Designing a minibinder against a DUF4258 domain-containing protein

The target is a DUF4258 domain-containing protein from Rhodospirillaceae.

Target sequence: MARRNVPTPIFPAHTKRLHALVSAHDCGFKYTFHALEEMTKADILRNDVEYVLRRATVQKVEQNQFEETWNCVGSDMDERRLEIVVVAYEREIKIKIITAWVRRP

Starting binder sequence: DILNFLRNVKSGGRPSAIELLSVVREAIEKYKNKEIQISSAEEDEIIEILKEMVEKYKNSKDPEDKELAKAYMIAYKKLWEAMISQ

Folding the sequences together gives this model.
């Protein structure tokens, strides 16, 4: 099978963990108010976010004193390129959506 | 309530670490038991104030301020975990 047009993930371990978390039946998503505001501006639905996260690559990992954030990049069902900033938790399978936007072509 | 308590802290109030963590524990209990409701906007405000208070005290040379910074970090982690469990 040809592997054309598949970008190499910058953070393959985090990408693998993301997909494991979002593929679980019990994966819960928590949206911040800021994320919901940004999603409204861009007409991004919660279903768009969940679809993208199942297929995204983690392209940035930032650590601060409060949390580690992952920037997850992928295409939605309408082929828009989305970037979604998340925090993942090790206890319950939960992903917090910090923000999301449509990437420029 | 927890939001009014934290707004007072942002305005210059300086509770002890014990007082802060007691207020937080009570708020988490009420929040988990549905005795209070906190909107997404209020959750964001609570979290932002807690982060600001950690930043305010963490670099101080005063040992009491360092203790407060640790207490605000604990408060942040506990409230955050409660919020994501909903």
């Amino acid at each position: 099978m040809a592997r054309r047009n598949v970008p190499t993930p910058i953070f393959p371990a985090h990408t693998k963990r993301l997909h494991a978390l979002v593929s679980a039946h019990d994966c819960g998503f928590k949206y911040t108010f800021h994320a919901l505001e940004e999603m409204t501006k861009a007409d991004i639905l919660r279903n768009d976010v969940e679809y993208v996260l199942r297929r995204a690559t983690v392209q940035k990992v930032e650590q601060n004193q409060f949390e580690e954030t992952w920037n997850c990049v992928g295409s939605d069902m309408d082929e828009r390129r989305l970037e979604i900033v998340v925090v993942a938790y090790e206890r319950e399978i939960k992903i917090k959506i910090i923000t999301a936007w449509v990437r420029r072509p | 309530d927890i939001l009014n308590f934290l707004r007072n802290v942002k305005s210059g109030g300086r509770p002890s670490a014990i007082e802060l963590l007691s207020v937080v524990r009570e708020a988490i209990e009420k929040y988990k038991n549905k005795e209070i409701q906190i909107s997404s906007a209020e959750e964001d405000e609570i979290i932002e104030i807690l982060k600001e208070m950690v930043e305010k005290y963490k670099n101080s040379k005063d040992p009491e301020d360092k203790e407060l910074a640790k207490a605000y970090m604990i408060a942040y982690k506990k409230l955050w975990e409660a919020m994501i469990s909903q």

Nothing here is measured in a lab: structures and outcomes alike are computer predictions.

Would D44N, in the binder's third helix, disrupt binding to the target? Result: yes, predicted binding is severely disrupted. In the template, meaning the best design so far, Asp44 lies against the target's Thr32 and Phe33 and hydrogen-bonds to the backbone of Phe33 and His34. With Asn, no reliable bound arrangement emerges. Backbone NH groups near the start of a helix often favor a negative charge, which Asn lacks.

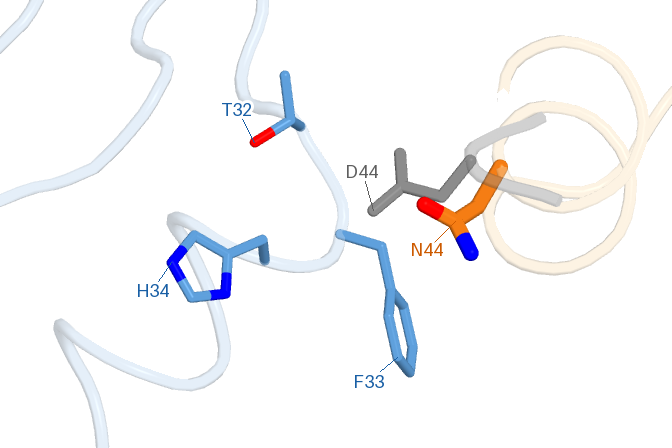
D44N beside target Thr32, Phe33 and His34, with the old side chain gray, the new one orange and target residues blue. In every panel, a dashed line is a polar contact in that particular model; only those that persist from model to model count as bonds in the text.

Is the E55D variant a poorer binder than the template? Result: no, it is predicted to be equivalent. The shorter acid in helix 3 keeps the hydrogen bond to the target's Gln65, and the binder's Ile84 gains a backbone hydrogen bond to target Lys94. The template stays.

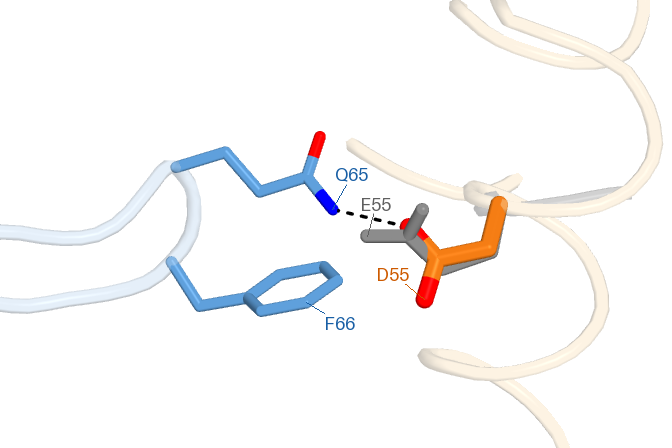
E55D with target Gln65 and Phe66.

Is the D44F variant worse at binding than the template? Result: yes, it is predicted to be far worse, with no dependable placement on the target. A phenyl ring cannot reproduce Asp44's hydrogen bonds to the target backbone, and its bulk may be hard to accommodate.

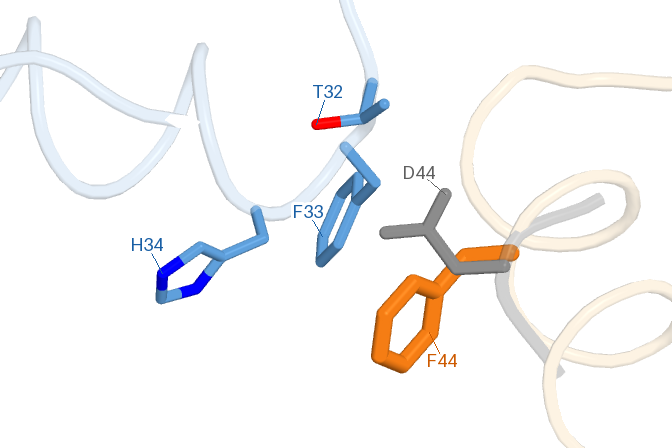
D44F with target Thr32, Phe33 and His34.

Is E55Y expected to increase affinity? Result: no; essentially no change is expected. Tyr55 gives up the hydrogen bond to target Gln65 and leans on target Phe66 instead. Position 55 seems tolerant, and the template keeps Glu.

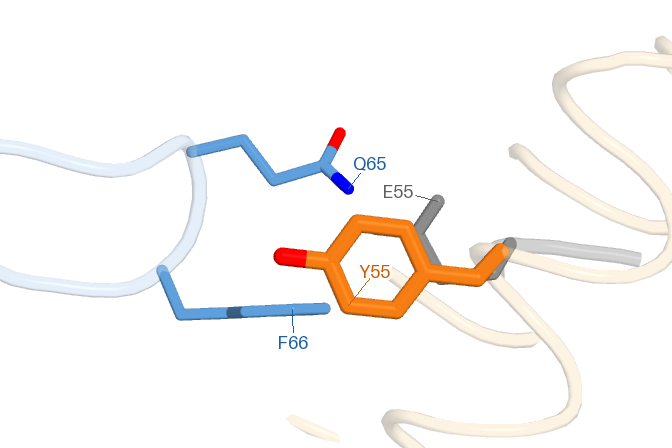
E55Y with target Gln65 and Phe66.

Would I84D disrupt binding? Result: yes, modelled binding weakens. Ile84, in the binder's fourth helix, rests against the target's Tyr89 and Lys94, whereas the Asp variant cannot be placed with certainty. A nearby lysine might seem to invite an acid, but nonpolar contact probably matters more here.

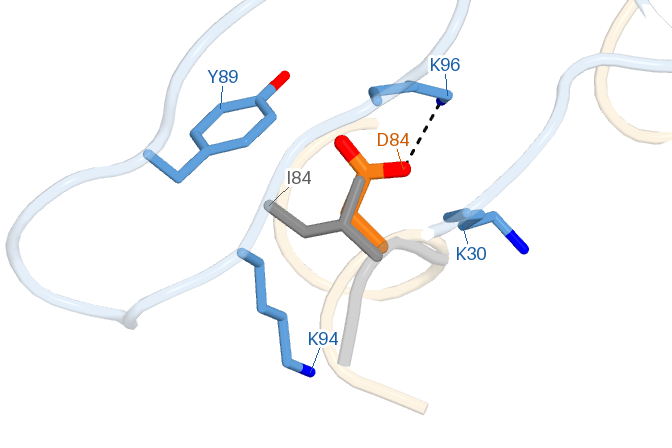
I84D with target Lys30, Tyr89, Lys94 and Lys96.

Is the K51D variant a poorer binder than the template? Result: yes, a much poorer one in the prediction. Lys51, in helix 3, lays its chain on target Phe66 and forms a salt bridge with target Glu67. Asp yields no trustworthy complex, plausibly because it shortens that chain and turns attraction into repulsion.

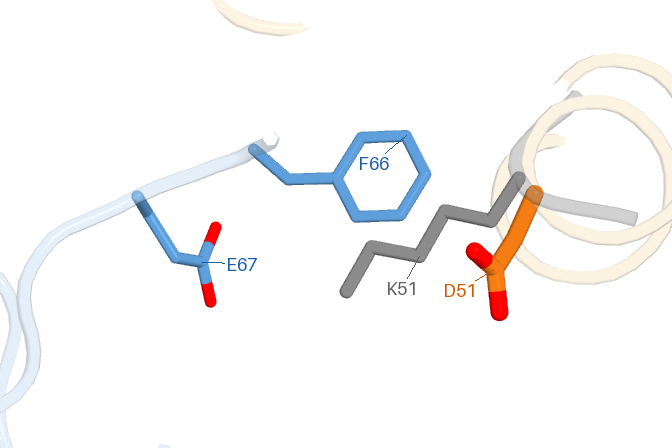
K51D, overlaid on the template's pose, with target Phe66 and Glu67.

Is the E43Y variant worse at binding than the template? Result: yes, it is computed to be far worse. Glu43, also in helix 3, makes a salt bridge with the target's Lys30. Neutral Tyr cannot form one, and the binder's position becomes uncertain, suggesting that this charge pair helps anchor it.

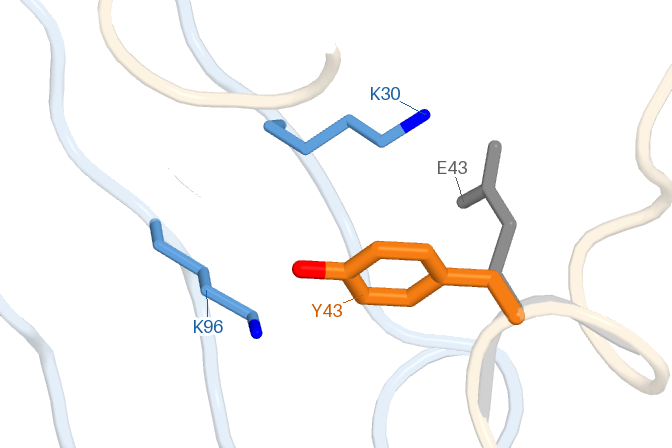
E43Y, overlaid on the template's pose, with target Lys30 and Lys96.

Is W80M expected to increase affinity? Result: yes, a large increase is expected. Trp80, in helix 4, hydrogen-bonds to target Tyr89 and presses against both it and Lys96. Met80 keeps only the packing on Tyr89, while the binder's Ile84 gains contact with target Glu92 and a backbone hydrogen bond to Lys94. Perhaps the slimmer, flexible side chain lets the helix settle better. This design becomes the template.

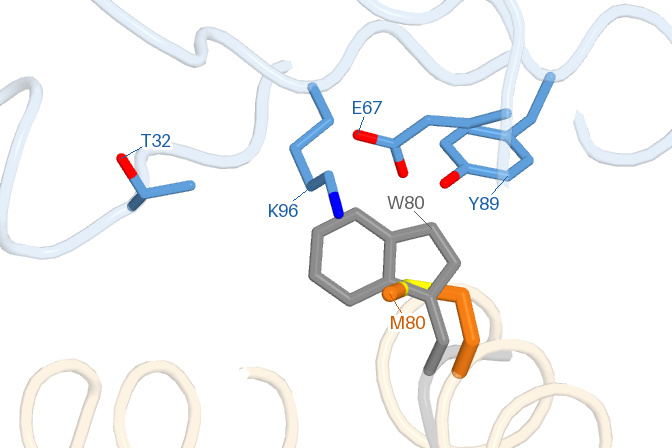
W80M with target Thr32, Glu67, Tyr89 and Lys96.

Would S40I/I84G disrupt binding? Result: yes, predicted binding drops. Ile40, in helix 3, touches target Phe33 just as Ser did. Gly84 retains the backbone hydrogen bond to target Lys94 but loses Ile's packing against Tyr89, Glu92, Lys94 and Lys96. That loss is a plausible cause, though the pair cannot separate the mutations' effects.

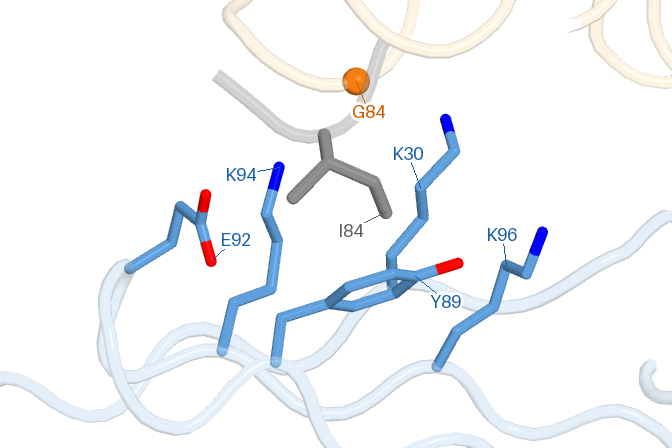
I84G with target Lys30, Tyr89, Glu92, Lys94 and Lys96.

Is the I84A variant a poorer binder than the template? Result: yes, it is predicted to be far poorer. Ala keeps the backbone bond to target Lys94, but its methyl group packs only on Tyr89. Like Asp and Gly, it lacks Ile's large nonpolar surface, which this site appears to need. The contacts do not explain why the drop exceeds that of S40I/I84G.

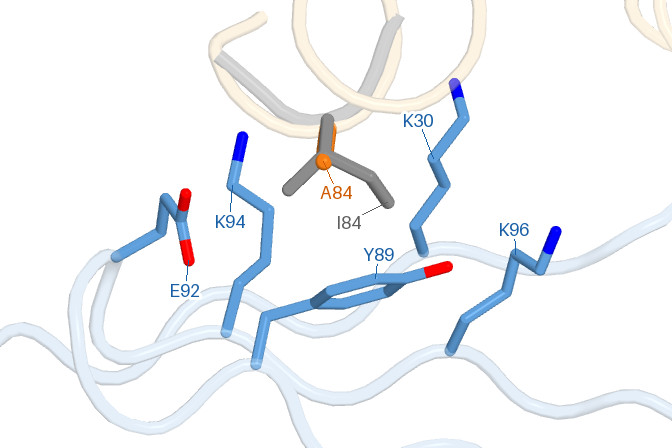
I84A with target Lys30, Tyr89, Glu92, Lys94 and Lys96.

Is the A41W variant worse at binding than the template? Result: yes, it is modelled as worse. Both Ala and Trp at this helix 3 position contact target Phe33, and the binder's Ile84 now also reaches target Lys30. The contacts offer no clear cause, although a large ring may crowd Phe33.

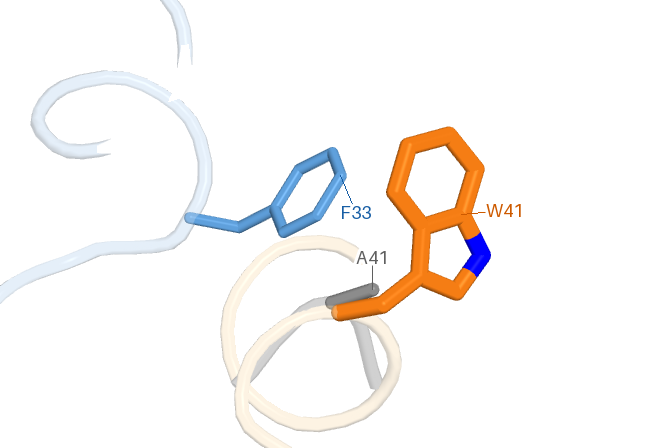
A41W with target Phe33.

Is K58Q/M73L expected to increase affinity? Result: yes, an increase is expected. In helix 3, Lys58 by now only rests against target Gln65; Gln58 hydrogen-bonds to it, while the binder's Glu55 loses its own bond to that residue. In helix 4, Met73 touches target Gln65 and Phe66, and Leu73 just Phe66. Amide pairing and a compact hydrophobe may suit this loop, but neither mutation can be credited alone. Both join the template.

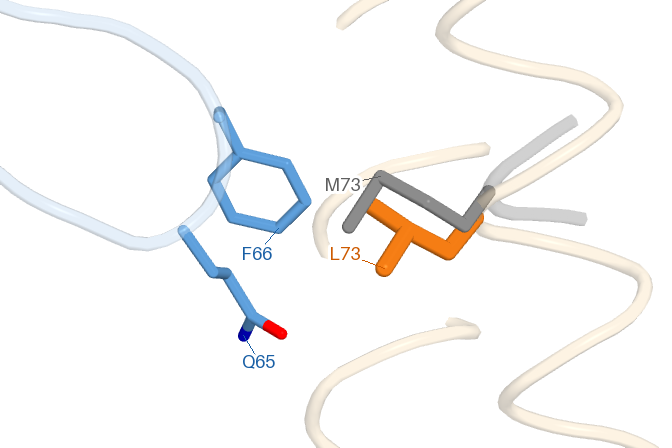
M73L with target Gln65 and Phe66.

Would K51R/L73S disrupt binding? Result: yes, computed binding is weaker. Arg51 preserves the contact with target Phe66 and the salt bridge with Glu67, but brings its positive charge near target Lys96. Small, polar Ser73 loses Leu's hold on Phe66 and finds no lasting partner. Repulsion, lost packing or both could be responsible.

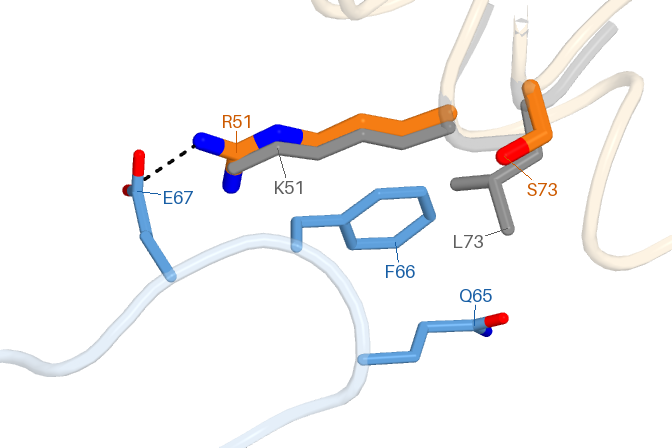
K51R/L73S with target Gln65, Phe66 and Glu67.

Is the Q86S variant a poorer binder than the template? Result: no, the prediction makes them equivalent. This is the binder's last residue, beyond helix 4, and both Gln and Ser merely graze target Lys94, so there is probably little to gain or lose. The template keeps Gln.

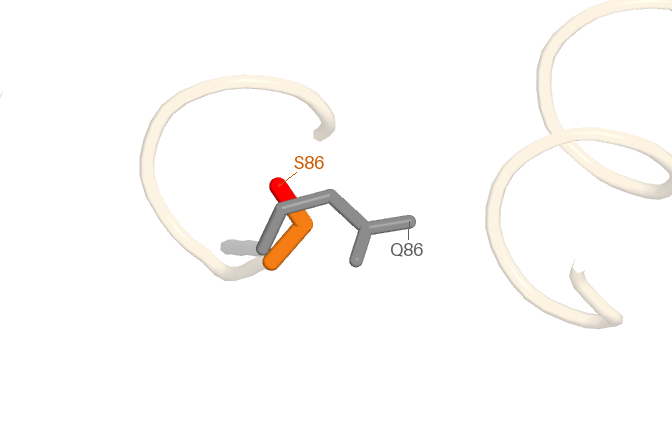
Q86S, with no target residue near enough to be drawn.

Is the A41I/Y76L variant worse at binding than the template? Result: yes, it is predicted to be worse. Ile41 still meets target Phe33. In helix 4, Leu76 keeps Tyr's contact with target Phe66 but has no hydroxyl for the hydrogen bond to Glu67. The binder's Ile84 also loses touch with target Glu92. Either the missing bond or added bulk at 41 might account for the decline.

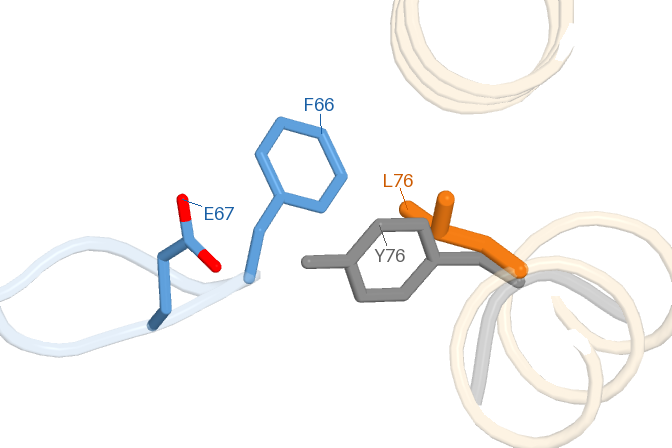
Y76L with target Phe66 and Glu67.

Is A41L/V54I expected to increase affinity? Result: no; a decrease is expected. Both helix 3 positions keep their target partners, Phe33 for 41 and Phe66 for 54, so the contacts leave the loss unexplained. Every design that enlarges Ala41 fares worse, hinting at limited room, but only A41W tests that position alone.

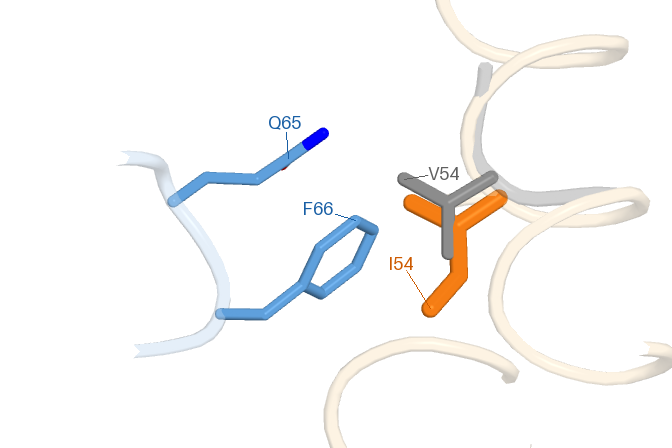
V54I with target Gln65 and Phe66.

Would D44E disrupt binding? Result: yes, predicted binding is reduced, though less drastically than with Asn or Phe. Glu44 keeps the hydrogen bonds to the backbone of target Phe33 and His34 and still packs on Phe33, but no longer on Thr32. The binder's Ser40 also loses contact with Phe33, and its Glu81 comes near the like-charged target Glu92. The longer side chain may shift the binder, suggesting that length matters as well as charge.

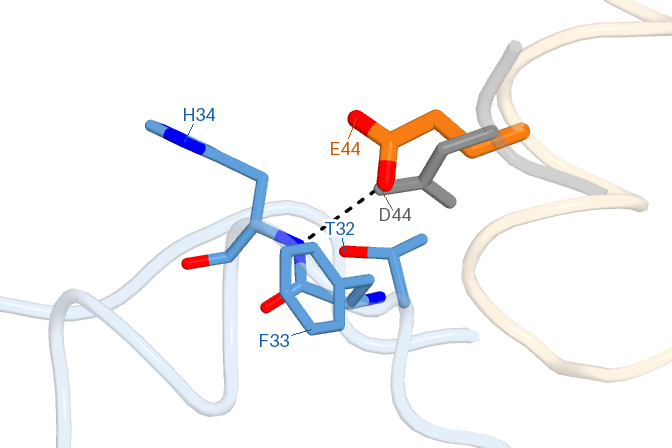
D44E with target Thr32, Phe33 and His34.

The best design overall carries K58Q/M73L/W80M. It is predicted to bind far better than the starting design, and its interface is modelled with confidence.

Final binder sequence: DILNFLRNVKSGGRPSAIELLSVVREAIEKYKNKEIQISSAEEDEIIEILKEMVEKYQNSKDPEDKELAKAYLIAYKKLMEAMISQ

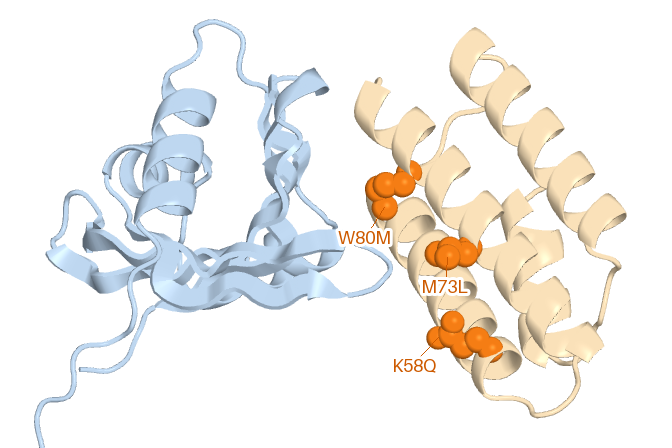
The final complex, with the target pale blue, the binder pale orange and side chains that differ from the start as orange spheres.

So what does this target want from a binder? The predictions favor a short acid, Asp44, against the backbone of target Phe33 and His34, along with complementary charges: Glu43 for target Lys30 and Lys51 for target Glu67. Beside target Phe33, they favor keeping the small Ala41 and Ser40, though the latter is never changed alone.

Around target Phe66, the favored design places the nonpolar Val54 and Leu73, plus Tyr76, which also hydrogen-bonds to target Glu67, while Gln58 pairs with target Gln65. The evidence for these comes from paired mutations. Near target Tyr89, the predictions favor a substantial hydrophobic side chain, Ile, at 84 and Met over Trp at 80, even though Met80 makes no clear target contact in the final model. Positions 55 and 86 tolerate the substitutions tried.

The changes to avoid, by these predictions, are neutralizing or lengthening Asp44, removing the charge at 43, reversing it at 51, adding bulk at 41, and putting a small or acidic residue at 84.